# Fitting a minibinder to the strands of a rice dioxygenase domain

A site built from β-strands poses two chemical problems at once. Its free backbone groups need hydrogen-bond partners in register, while its side chains, here largely aliphatic and aromatic, need a complementary surface to shield them from water. The target is the Fe2OG dioxygenase domain of leucoanthocyanidin dioxygenase 1 from Oryza sativa subsp. indica.

Target sequence: LLLQLKINYYPRCPRPDLAVGVEAHTDVSALSFILHNGVPGLQVHHAGSWVTARPEPGTIVVHVGDALEILTNGRYTSVLHRGLVSRDAVRLSWVVFCEP

Starting minibinder, 87 residues: SEVEEKMKDEKEDKFFFEFEDFRKILEEFDKSENRNYVVLRRASLSPSLRKKEPKLKEISEKLIEKYIKEKDTKDKFVTITIRIRKK

Backbone model:
Amino acid sequence: LLLQLKINYYPRCPRPDLAVGVEAHTDVSALSFILHNGVPGLQVHHAGSWVTARPEPGTIVVHVGDALEILTNGRYTSVLHRGLVSRDAVRLSWVVFCEP
Amino acid sequence: SEVEEKMKDEKEDKFFFEFEDFRKILEEFDKSENRNYVVLRRASLSPSLRKKEPKLKEISEKLIEKYIKEKDTKDKFVTITIRIRKK
């Protein structure tokens, strides 16, 4: 079992609507665990729209990845998500990728 | 202890799930209508994850701050990837 940690630093951006954070994608992992520094910016595509996974204290977001979708024949579906920048704060995200 | 420590952290793979955590997470997905993501309280995860998270964040923030100063990249998006192997 291989784990990978990715740490994303998003600087403050005066025009967040014009900046590139992390473009929409799915993870190839089985599961992805996303920790936050309390600054919003993680969005998931759910039911045809982008939803912010609000960074409530003490919470972690868990994503289904491509490998789990394949292994379960679609019982769990890989989630399209993106990372936005913030005007007012540095955003940090820690993503732990759990491979099959 | 800077770059080499990051490489050694890849070898010190104490940041892992136990099987019970994985099963509990799948149960949370089964309760969800969408079965593609969930938001969990940290208390629903394994004790080892809960203990390691604050330390991981502290070390990561120090690494990022050091990297930003050395490369003068405070206004740029930065990604640092660390591979963690499990035996």

The binder's strand 2 pairs with the target around I60 to V64, and its strand 3 runs along target L3 to Y9. Helix 1 lies against target L31, F33 and Y76, and helix 2 against target I7, Y9 and W94. Every structure and every effect on binding described here is computed, not measured. Each trial alters the parent, meaning the best design so far.

## Trial 1: F17W

Binder F17 reaches from a loop to target F33 and C98. Tryptophan here is predicted to be neutral, and the parent stays. The larger ring finds no lasting contact, which suggests that the phenylalanine's contacts contribute little at this stage.

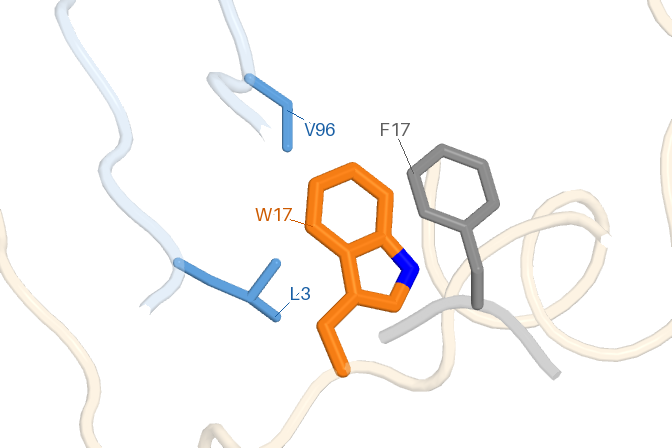
F17W near target L3 and V96, with the old binder laid onto the new pose, the old side chain gray, the new one orange and target residues blue. Throughout, dashed lines are the polar contacts of just the one model drawn; the description keeps to bonds found in a majority of the models.

## Trial 2: I80W

In strand 3, binder I80 pairs its backbone with target I7. The prediction is essentially unchanged with tryptophan, so isoleucine remains. The indole adds packing against target I7 and Y9, but binder R35 loses its contacts with target R75 to T77, and the two effects may cancel.

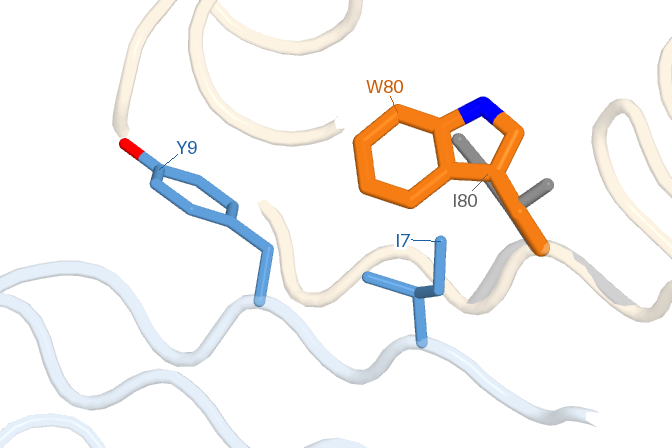
I80W beside target I7 and Y9.

## Trial 3: T81D

Next along the strand, binder T81 rests against target Q4. Aspartate comes out level in the prediction and is not kept. It adds a hydrogen bond to that glutamine, perhaps only enough to repay the cost of partly desolvating a carboxylate.

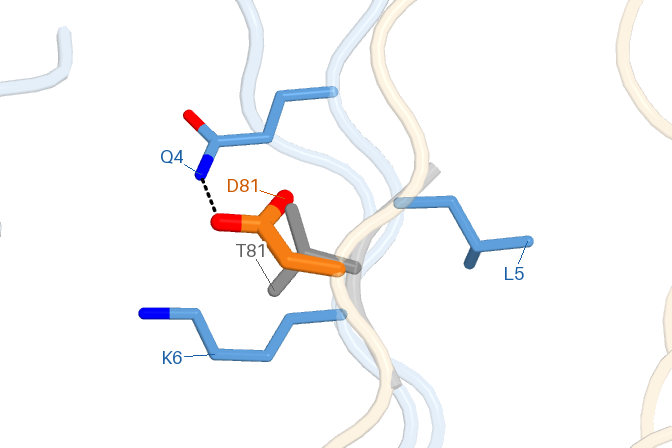
T81D with target Q4, L5 and K6.

## Trial 4: I64E

Binder I64, on helix 2, sits against target I7 and Y9. Glutamate is a predicted loss and is discarded. It only grazes target Y9, and binder R35 also comes away from target R75 to T77. A charged group is probably a poor cover for this hydrophobic patch.

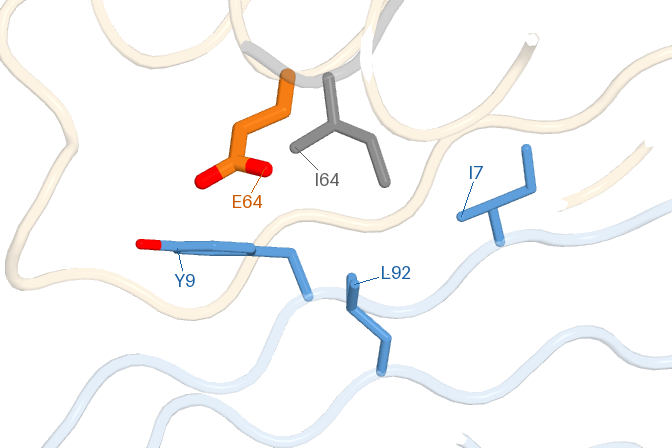
I64E among target I7, Y9 and L92.

## Trial 5: F16D

The binder's loop residue F16 only brushes target L3. With aspartate, predicted affinity is about the same, and the parent stands. The new side chain has no persistent partner, but there was apparently little to lose.

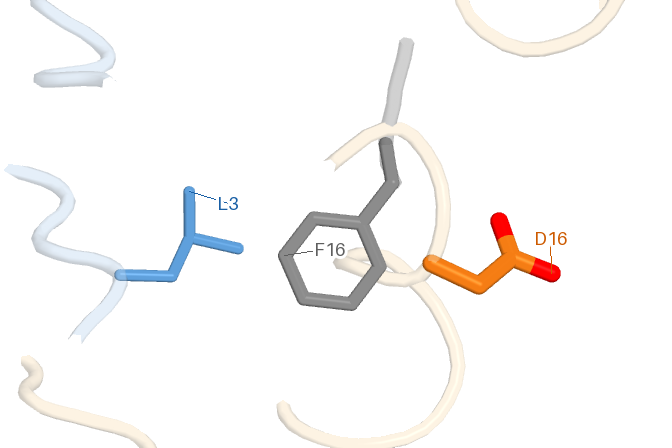
F16D near target L3.

## Trial 6: F22M

On helix 1, binder F22 leans on target L31. Methionine is predicted to be neutral and is not adopted. It reaches the same leucine, so a flexible nonpolar chain seems to serve as well as a ring.

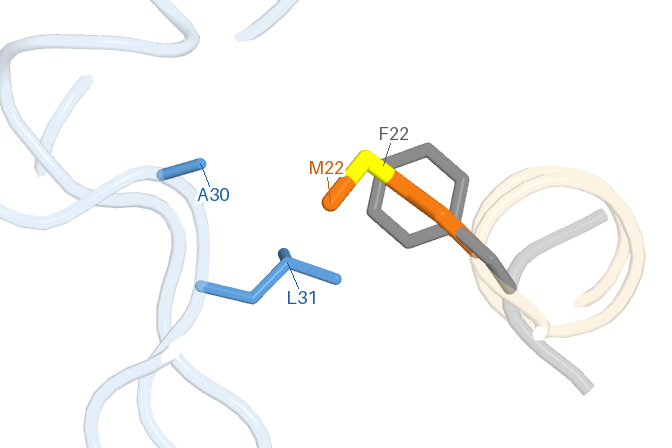
F22M with target A30 and L31.

## Trial 7: I84F

Binder I84, late in strand 3, makes a backbone hydrogen bond with target L3. Phenylalanine comes out ahead in the prediction and enters the parent. The new residue packs against that leucine, and its flat ring plausibly fits this end of the paired strands better than a branched side chain does.

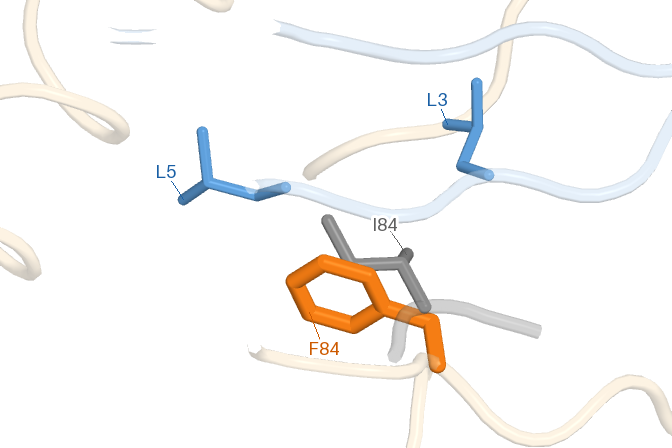
I84F beside target L3 and L5.

## Trial 8: V39I

In strand 2, binder V39 contacts target T59. The modelled interaction holds steady with isoleucine, so valine stays. The longer side chain also reaches target A53, an addition that seems too small to matter.

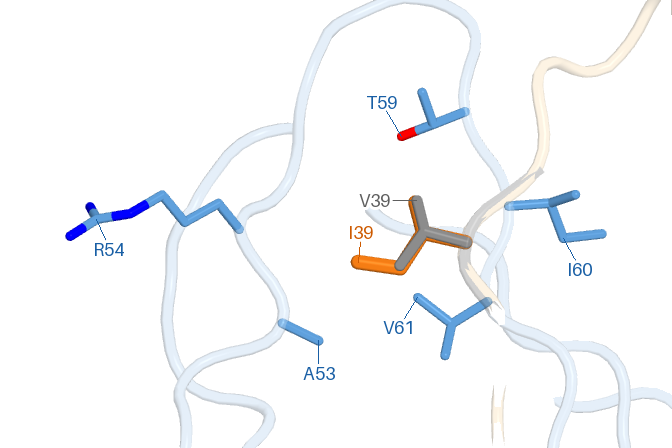
V39I with target A53, R54 and T59 to V61.

## Trial 9: R35P

Binder R35 lies in a loop against target R75 and Y76, close to the like charge of the former, and pairs its backbone with target T77. Proline is predicted to be deleterious and is dropped. Only glancing contacts with target V64 and Y76 remain at this position. Proline lacks an amide hydrogen and restricts the backbone, so it probably reshapes the loop at a cost greater than any relief from charge repulsion.

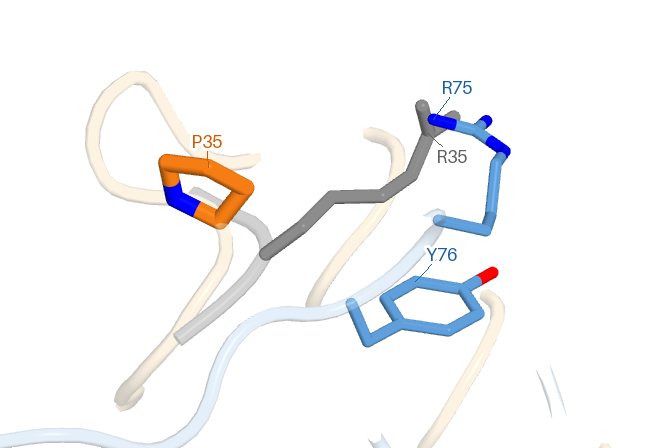
R35P near target R75 and Y76.

## Trial 10: L26F, Y37Q and D75N

Binder L26, on helix 1, touches target Y76. Binder Y37, in strand 2, covers target V44, H46, H63 and V79, while the binder's loop residue D75 skims target P11. Predicted affinity is lower with the three substitutions, and none is kept.

Binder F26 adds target L31 and L68 to its contacts, and N75 remains peripheral. Binder Q37 hydrogen-bonds to target H63 and touches V44 and V61, but gives up H46 and V79. Losing the tyrosine's broad ring could explain the result, although the trial does not isolate it.

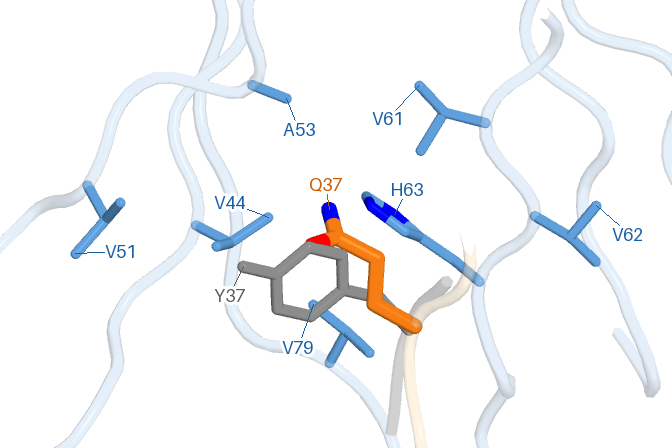
Y37Q among target residues including V44, V61, H63 and V79.

## Trial 11: F84H

The parent's F84 lies against target L3. Histidine makes no appreciable difference to the prediction, so phenylalanine is retained. Histidine shows the backbone bond to that leucine without the packing, while binder F16 gains contacts with target Q4 and L5. Either a planar ring is enough here, or those nearby gains compensate.

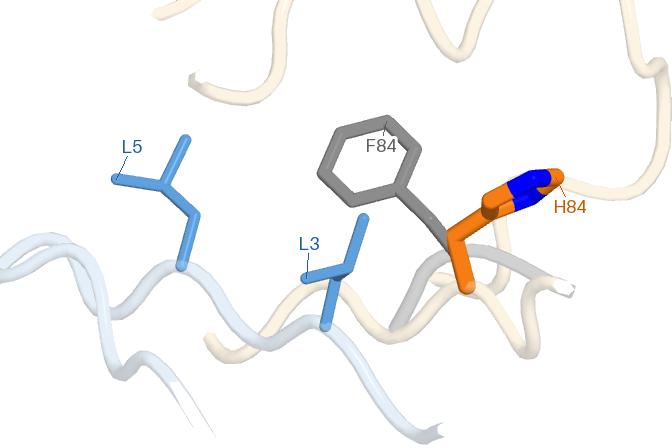
F84H beside target L3 and L5.

## Trial 12: L56F

From helix 2, binder L56 touches target L5. The modelled interaction gets stronger with phenylalanine, and this design becomes the parent. The ring spans target L3, L5 and V96, probably filling a hydrophobic space between strands that leucine only partly occupies.

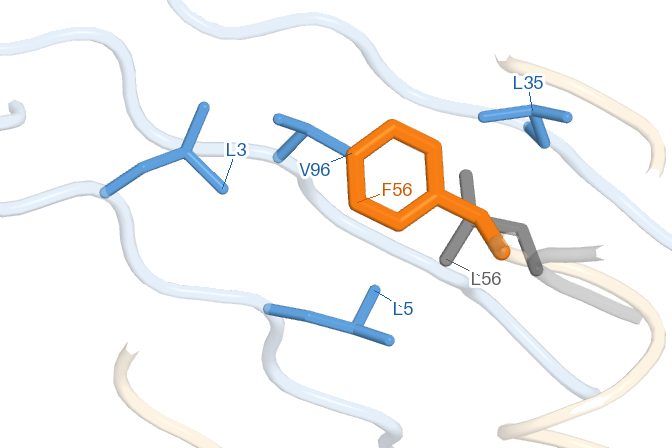
L56F with target L3, L5, L35 and V96.

## Trial 13: L40V, S60G and E61N

Binder L40, in strand 2, pairs its backbone with target I60. On helix 2, binder S60 contacts target I7 and W94 and hydrogen-bonds to the latter, while binder E61 has no consistent partner in this parent. The combination is a predicted gain, and all three substitutions are carried forward.

Binder V40 preserves the strand pairing. Binder G60 hardly reaches the target, and N61 takes over both packing and hydrogen bonding with target W94. Removing the serine side chain may let the neighbouring amide settle against the indole, but no single substitution can be given the credit.

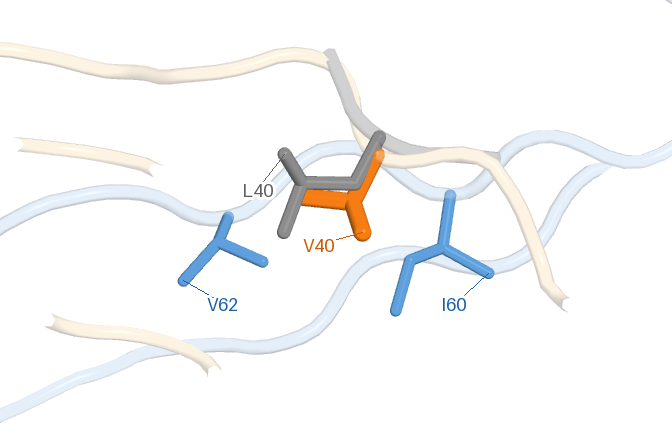
L40V beside target I60 and V62.

## Trial 14: Y37W, N61V and T79I

Binder Y37 now covers target V44, H46 and H63, and binder N61 engages target W94. In strand 3, binder T79 touches target K6 and hydrogen-bonds to target N8. This variant comes out behind in the prediction and is set aside.

Binder W37 keeps target V44 but trades the histidines for V51 and A53. Binder V61 scarcely meets target W94, and binder I79 retains only the contact with target K6. Each position loses a polar partner or a hydrogen bond, so any of them could contribute.

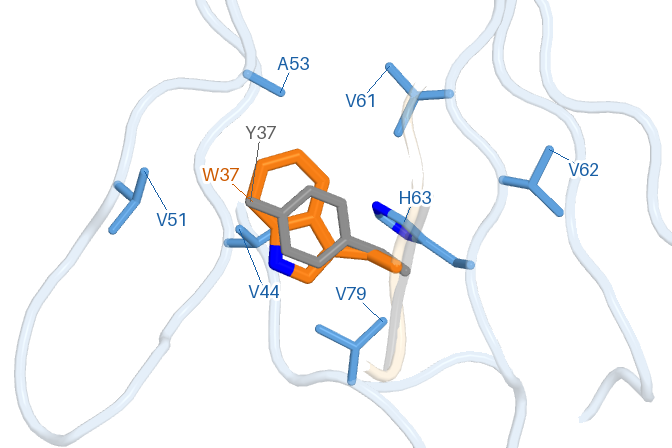
Y37W among target residues including V44, V51, A53 and H63.

## Trial 15: F77R

In the loop before strand 3, binder F77 nestles against target N8, Y9, Y10 and V22. Arginine is predicted to be neutral, leaving the parent as it is. It stays on target Y10 and hydrogen-bonds to the backbone of target G21, which may offset the lost packing.

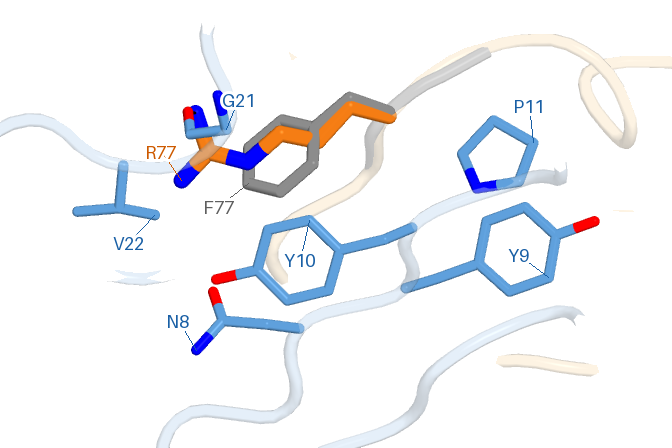
F77R with target N8 to P11, G21 and V22.

## Trial 16: E2H, N36G and F77R

All three binder positions are in loops. E2 makes no regular contact, and F77 sits as just described. Binder N36 hydrogen-bonds to target H46, T77 and S78, touches V79 and pairs its backbone with V64. Predicted affinity hardly moves, and the set is not adopted.

Binder H2 remains unengaged, R77 repeats its contacts with target Y10 and G21, and binder G36 keeps only the backbone bond. Since F77R alone is neutral in the prediction, the asparagine's side-chain network looks dispensable, at least in this combination.

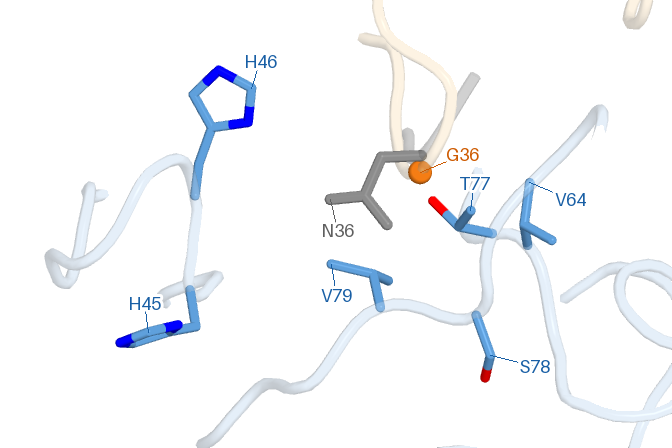
N36G with target H45, H46, V64 and T77 to V79.

## Trial 17: R85Q

At the end of strand 3, binder R85 lies along target L2. Glutamine brings neither a predicted gain nor a loss, so arginine stays. The new side chain merely brushes target L1, suggesting that the original contact carries little weight.

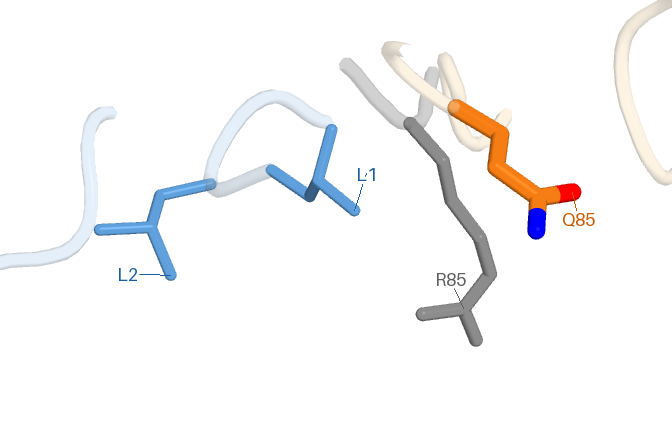
R85Q near target L1 and L2.

## The resulting design and what the target favors

The best design is the one from trial 13, carrying L40V, L56F, S60G, E61N and I84F. It comes out far ahead of the start in the prediction, and its interface is modelled with confidence.

Final sequence: SEVEEKMKDEKEDKFFFEFEDFRKILEEFDKSENRNYVVVRRASLSPSLRKKEPKFKEIGNKLIEKYIKEKDTKDKFVTITIRFRKK

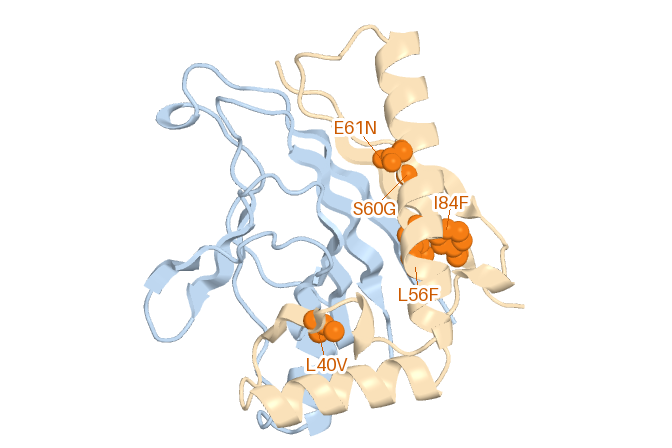
The whole final complex, with the target pale blue, the binder pale orange and side chains that differ from the start as orange spheres.

The predictions favor a binder that pairs backbones along two stretches: binder residues 36 to 42 with target V64 to G58, and binder residues 78 to 86 with target Y9 to L1. On that framework, the clearest predicted gains come from phenylalanine at binder 56, over target L3, L5 and V96, and a ring at binder 84, where histidine does about as well as phenylalanine. Near target W94, they favor glycine at binder 60 and a hydrogen-bonding asparagine at 61, a pair introduced only together with valine at 40.

The predictions also favor keeping a hydrophobic side chain at binder 64, rather than glutamate, and avoiding proline at 35. Binder Y37 and T79 are reasonable to preserve, though that evidence comes from combined substitutions. Binder positions 22, 39, 77, 81 and 85 tolerate the replacements tried. Bulk alone is not rewarded, since tryptophan at binder 17 or 80 gives no predicted gain: the modelled interface benefits when a larger side chain fits the local surface, most clearly around target L3 and L5.